Student: The target is a DUF2384 domain-containing protein from Geobacteraceae.

Target sequence: MSEDTRKEIFDAWGLTNDQRCRLLGLSPGSRASINEYATGKRPLPMKPDIVARTLHIATIYEILHASNLKRPDLADKWPTTPSIDLNGNRPVDLMQSLEMLARIRRWMESMSAY

Starting antibody Fv, with heavy (HC) and light (LC) chains each numbered sequentially: VH: DVQLQESGPSLVKPSQTLSLTCSVTGDSDGSPKLSWIRKFPGNRLEYMGYVKYDGSTNYNPSLKSRISITRDTSKNQYYLDLNSVTTEDTATYYCANGGLAYWGQGTLVTVSA VL: DIVLTQSPATLSVTPGNSVSLSCRASQSIEELLHWYQQKSHESPRLLIKFASKLQSGIPSRFSGSGSGTDFTLSINSVETEDFGMYFCQQADQRPPTFGGGTKLEIK

This is the structural model for those sequences.
Amino acid sequence: MSEDTRKEIFDAWGLTNDQRCRLLGLSPGSRASINEYATGKRPLPMKPDIVARTLHIATIYEILHASNLKRPDLADKWPTTPSIDLNGNRPVDLMQSLEMLARIRRWMESMSAY
Amino acid sequence: DVQLQESGPSLVKPSQTLSLTCSVTGDSDGSPKLSWIRKFPGNRLEYMGYVKYDGSTNYNPSLKSRISITRDTSKNQYYLDLNSVTTEDTATYYCANGGLAYWGQGTLVTVSA
Amino acid sequence: DIVLTQSPATLSVTPGNSVSLSCRASQSIEELLHWYQQKSHESPRLLIKFASKLQSGIPSRFSGSGSGTDFTLSINSVETEDFGMYFCQQADQRPPTFGGGTKLEIK
């Protein structure tokens, strides 16, 4: 997965630098580094948890767009829109946890399979 | 509001092909996929398969030699064909979308000589 | 195929009382289980997804719990409109499979 692809996804979702950092599993104090990652100046570390997060994020993005072919604006707004299925939380806020990110990816894959 | 409605013959003779149509209204941009499910006498439900918007399919292996699910994108209609039916194919047939969240009313098909 | 076993097959209850319906999977399906209601002459209606997430428009007296192999649908203070068939469905592996159902009937 390329830096350009990750940036495209995060731009489409309208994420703040804090949200991008948390979704990628970067530690506090990595805001300057996240700007470099977002511009393609620096590849992400090859840590297992960061790799897993990027795979989950890409899968979620693909499913959202496959489910909203004529309304990509709805696909891109989903992560920041409060969800009744998530007890009124925004998906992006829950996705900061690797456990919840992986769980949401699995829920979306399961729903898209039928 | 999405509405699904099954249609087709209610009686089919053994060895013939059972053919049903699912018409989808109220969501003009359509579901990314449409599934068929049937309910046998005695309340047993069986997932039959789906067709995606791009035409790709996935079928229950128990039916894979007999089933075909297709769609006509211009009509927002989906079709089930089940070949070589027997009396054991008597069931109420449903179409569903949204990860099986939204179901049609169902149509009873009886296979009888 | 993953087998789902629902029990009891029939459950008689007086309106106002609470009930629990059981669904057991032949192998772990994590929380990838859905619950449906089907009343006479109606199509199935999704109640609970992913074991515990209430579908939009479903009354809050319905709730679900469980993970792995053992799952429960609970109805707090059953109403007359709740009588009918209840099915669980696993969404972990293809093909998705359904339980044999529990009939909820008036006592």

Tutor: All structures and outcomes here are computed predictions, untested by experiment.

Student: What does the first trial, HC L100F/A101S, do?

Tutor: HC L100 grazes target Y114, and HC A101 has no stable contact. The pair comes out far behind the start in the prediction. No reliable pose emerges, so contacts cannot explain why.

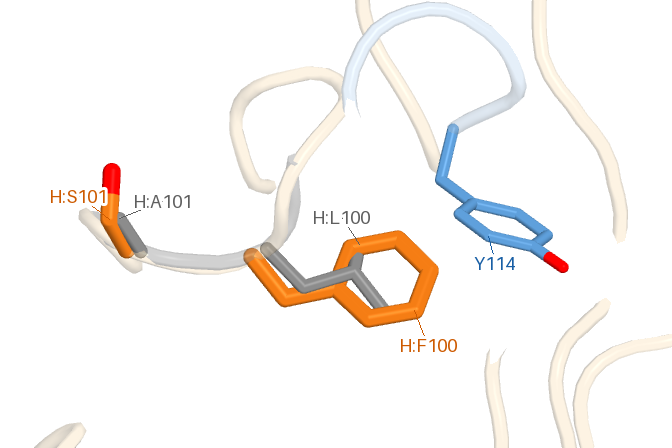
HC L100F/A101S overlaid on the earlier pose near target Y114, with old side chains gray, new ones orange and target residues blue. Dashes in these pictures mark polar contacts in a single prediction; the description keeps to bonds found in a majority of the models.

Student: And HC S28E/G98R?

Tutor: HC S28 brushes target K70, and HC G98 brushes target M111. This comes out ahead and becomes the working design. HC E28 still only brushes K70, while HC R98 lightly reaches target S67, M111 and Y114. Elsewhere, LC K49 gains packing against M111, and LC A91 loses a hydrogen bond to Y114. Arginine's reach may help, but neither mutation is isolated.

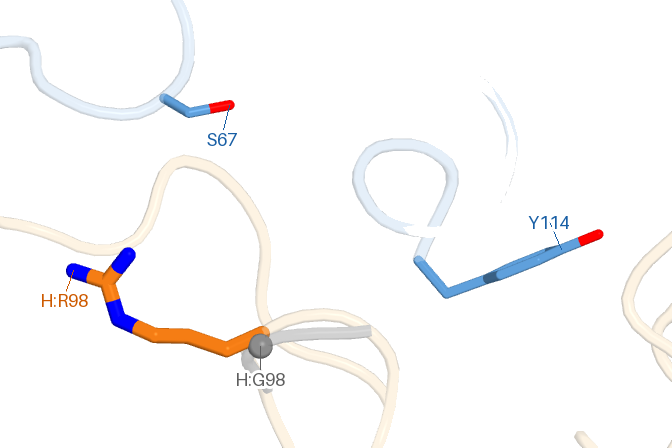
HC G98R with target S67 and Y114.

Student: What about LC H34I?

Tutor: The histidine, in CDR-L1, only skims target M111. The prediction is about level, so histidine stays. Isoleucine skims the same residue, suggesting this contact contributes little.

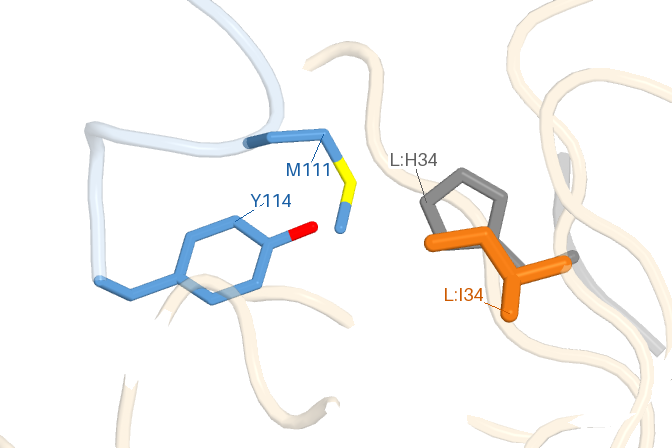
LC H34I with target M111 and Y114.

Student: How does HC R98I fare?

Tutor: It replaces the CDR-H3 arginine lying lightly against target S67, M111 and Y114. The variant falls behind the working design. Isoleucine holds no lasting contact, and HC K33 loses its packing against target A113. A branched hydrophobic side chain may suit this spot poorly.

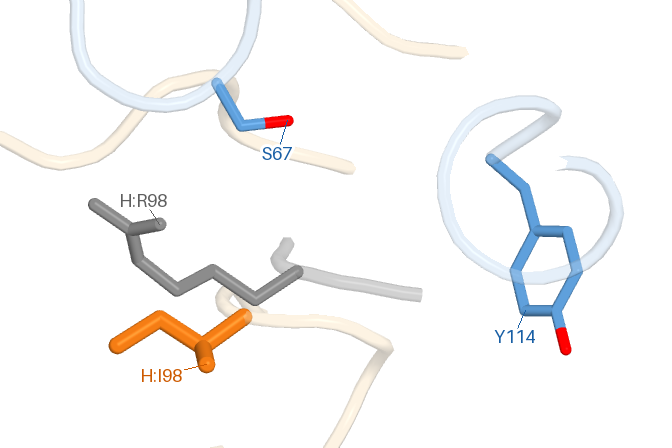
HC R98I with target S67 and Y114.

Student: And HC L100Y, in the same loop?

Tutor: In the working design, this leucine rests against target Y114. The trial comes out roughly even, and leucine is kept. Tyrosine also packs against Y114, while HC Y47 loses that contact and LC H34 gains a hydrogen bond there, so the changes may cancel.

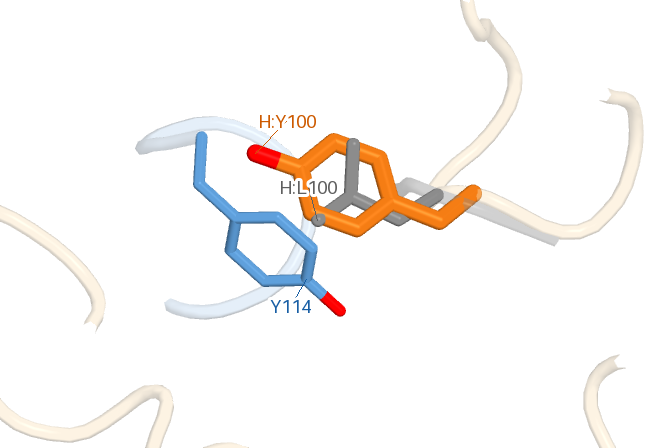
HC L100Y with target Y114.

Student: What happens with LC K49V/D92Q?

Tutor: LC K49, a framework residue, forms a salt bridge with target D85 and packs against target M111. LC D92 holds target R106 through a salt bridge and a backbone hydrogen bond. The prediction puts this variant far behind, with no dependable pose. Removing two charge pairs is a plausible cause, though their shares are unknown.

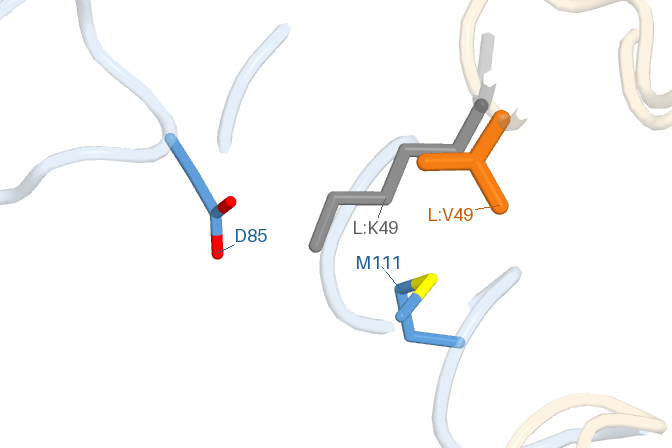
LC K49V with target D85 and M111.

Student: And LC K49N/Q93L?

Tutor: This replaces the same lysine, along with a CDR-L3 glutamine that grazes target Y114. It too lands far behind, and its placement is uncertain. Both trials remove the charge facing target D85, which suggests that bridge matters, but neither changes the lysine alone.

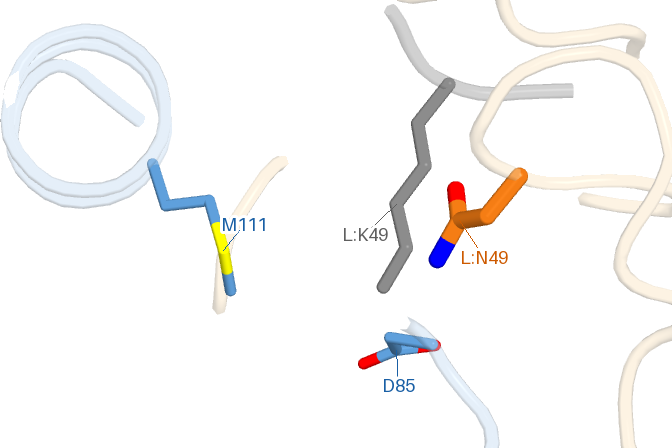
LC K49N with target D85 and M111.

Student: What does LC F50L do?

Tutor: The phenylalanine, in CDR-L2, lies against target W107 and M111. Leucine comes out ahead and joins the working design. It keeps both contacts, while LC L32 gains packing against target S110. HC D29 also gains a backbone hydrogen bond with target K70 and packing against target R71. Perhaps the smaller hydrophobic side chain lets both chains settle more snugly.

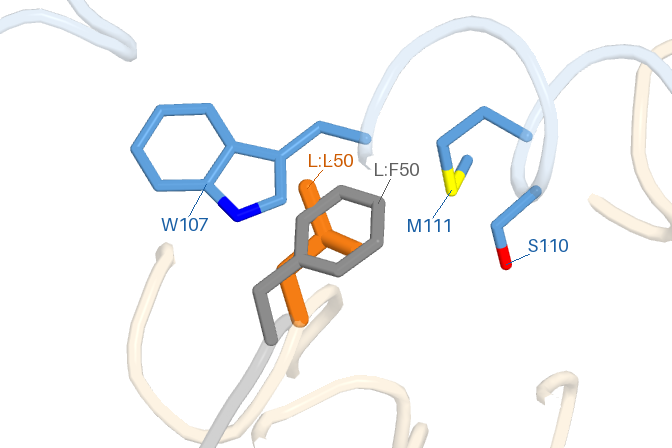
LC F50L with target W107, S110 and M111.

Student: How about HC K33Y with LC D92K?

Tutor: HC K33 hydrogen-bonds to the backbone of target S112 and A113 and packs against A113 and Y114. LC D92 pairs with target R106. Together the mutations come out far behind. Tyrosine packs in the same area without those hydrogen bonds, and LC K92 has no stable contact, although LC E30 picks up a bridge to R106. Lost hydrogen bonds and a positive charge facing arginine could both contribute.

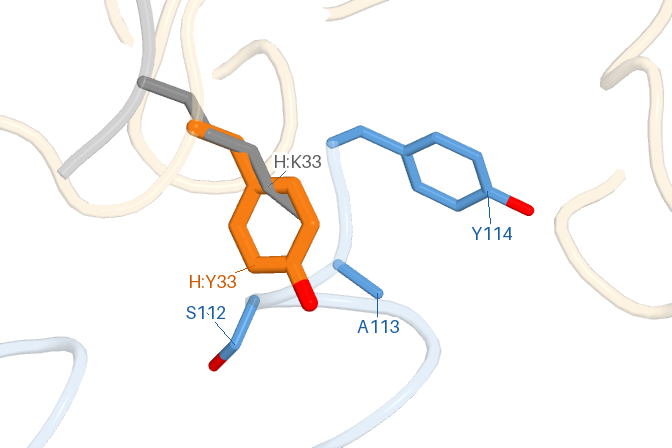
HC K33Y with target S112, A113 and Y114.

Student: And HC D29G/R98V?

Tutor: HC D29 holds target K70 and R71, and HC R98 now hydrogen-bonds to the backbone of target S67. This pair ends up behind in the prediction. Glycine only skims the target loop from N68 to R71, and valine trades the hydrogen bond for packing against target S112. Either loss might be responsible.

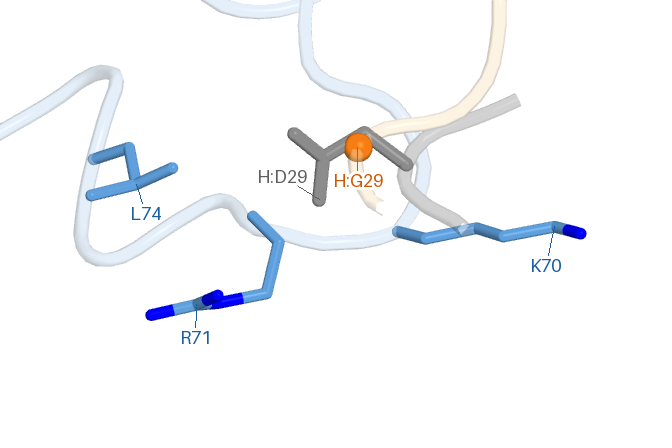
HC D29G with target K70, R71 and L74.

Student: What about HC R98S alone?

Tutor: This also replaces the arginine bonded to target S67. It comes out about level, so arginine stays. Serine merely brushes target Y114, but neighboring HC G99 gains a backbone hydrogen bond to that residue as HC S35 loses one. The S67 bond therefore seems dispensable when a small polar side chain lets the loop adjust.

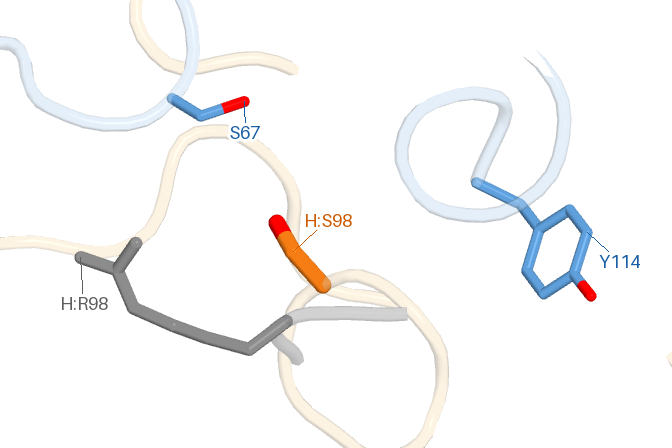
HC R98S with target S67 and Y114.

Student: How does LC E31D compare?

Tutor: The glutamate forms a salt bridge with target R103, and both hydrogen-bonds to and packs against target W107. The prediction hardly moves, and glutamate is retained. Aspartate keeps all these contacts, so the carboxylate probably matters more than side-chain length.

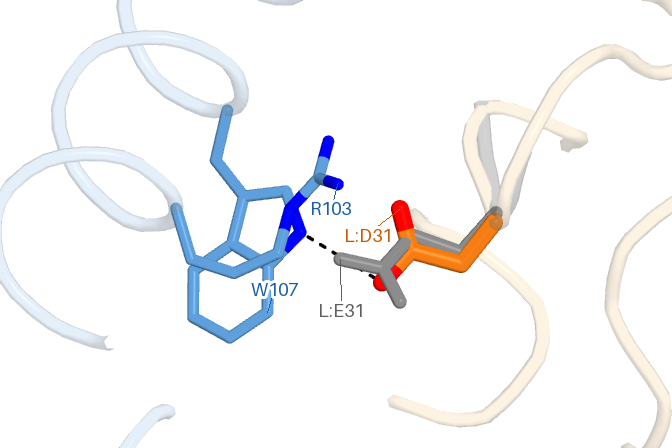
LC E31D with target R103 and W107.

Student: And HC P32Y/R98M?

Tutor: HC P32 sits against A66 and S67 on a target helix, where HC R98 also bonds. The variant drops far behind. The pose shifts, with tyrosine against target E62, I63, A66 and S112, and methionine only grazing target M111 and S112. HC D29 loses its hold on the target loop. The bulky ring may force the move, though methionine could share the blame.

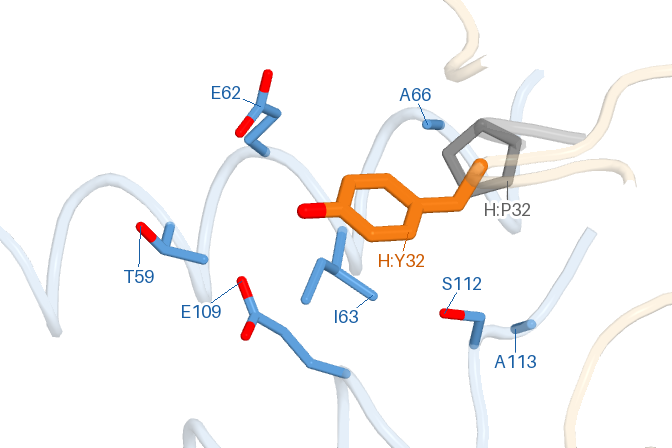
HC P32Y, with the old binder overlaid on the new pose, beside target T59, E62, I63, A66, E109, S112 and A113.

Student: What does HC R98Y give?

Tutor: Again the starting contact is arginine's bond to target S67. Tyrosine comes out far behind in the prediction. It finds no stable partner, and contacts with target R71, M111 and R106 are lost elsewhere. Since serine is tolerated and isoleucine falls behind, the trouble is probably rigid or hydrophobic bulk more than lost charge.

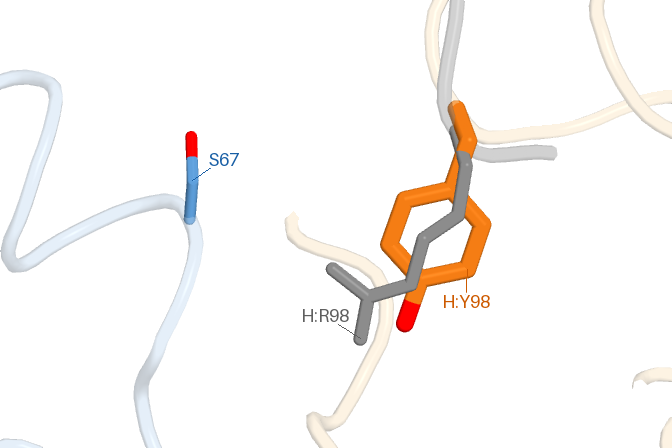
HC R98Y with target S67.

Student: And HC G30R with LC E31V?

Tutor: HC G30 brushes target K70, while LC E31 engages target R103 and W107. This combination falls far behind, without a trustworthy pose. Valine cannot form the salt bridge, and arginine may be repelled by K70, but the effects cannot be separated.

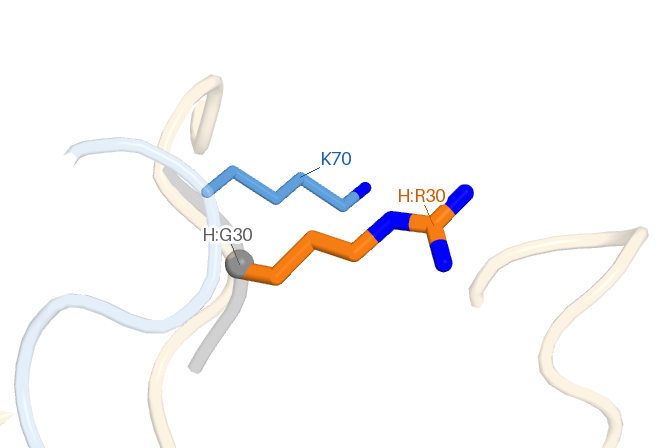
HC G30R overlaid on the earlier pose near target K70.

Student: Which design is best overall?

Tutor: The one carrying HC S28E/G98R and LC F50L, which comes out far ahead of the start and has a confidently predicted interface.

Its sequence: VH: DVQLQESGPSLVKPSQTLSLTCSVTGDEDGSPKLSWIRKFPGNRLEYMGYVKYDGSTNYNPSLKSRISITRDTSKNQYYLDLNSVTTEDTATYYCANRGLAYWGQGTLVTVSA VL: DIVLTQSPATLSVTPGNSVSLSCRASQSIEELLHWYQQKSHESPRLLIKLASKLQSGIPSRFSGSGSGTDFTLSINSVETEDFGMYFCQQADQRPPTFGGGTKLEIK

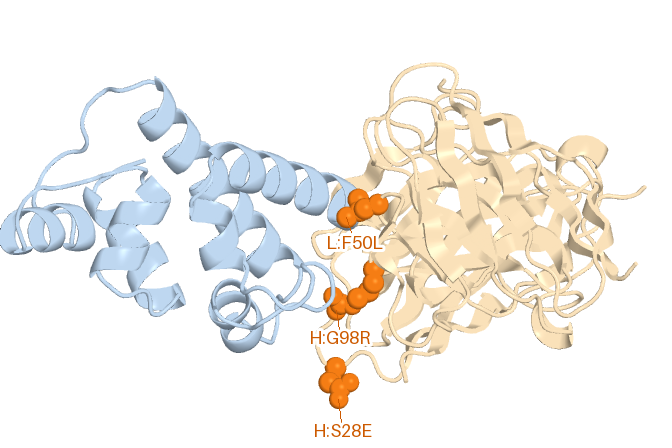
The final complex, with the target pale blue, the binder pale orange and side chains that differ from the start as orange spheres.

Student: So what does this target want from a binder?

Tutor: The predictions favor complementary charges around a hydrophobic patch: either acidic residue at LC 31 for target R103, aspartate at LC 92 for target R106, and lysine at LC 49 for target D85. On the patch itself, target W107 and M111, they prefer leucine to phenylalanine at LC 50.

At the target's C-terminal end, HC K33 supplies hydrogen bonds to the backbone, and leucine or tyrosine at HC 100 packs against target Y114. HC D29 holds the target's K70 and R71, compact HC P32 fits against its helix, and HC 98 does best with arginine or serine.

The predictions argue against hydrophobic or aromatic residues at HC 98. They also disfavor removing the paired charges or adding bulk in CDR-H1, although that evidence comes only from combined mutations.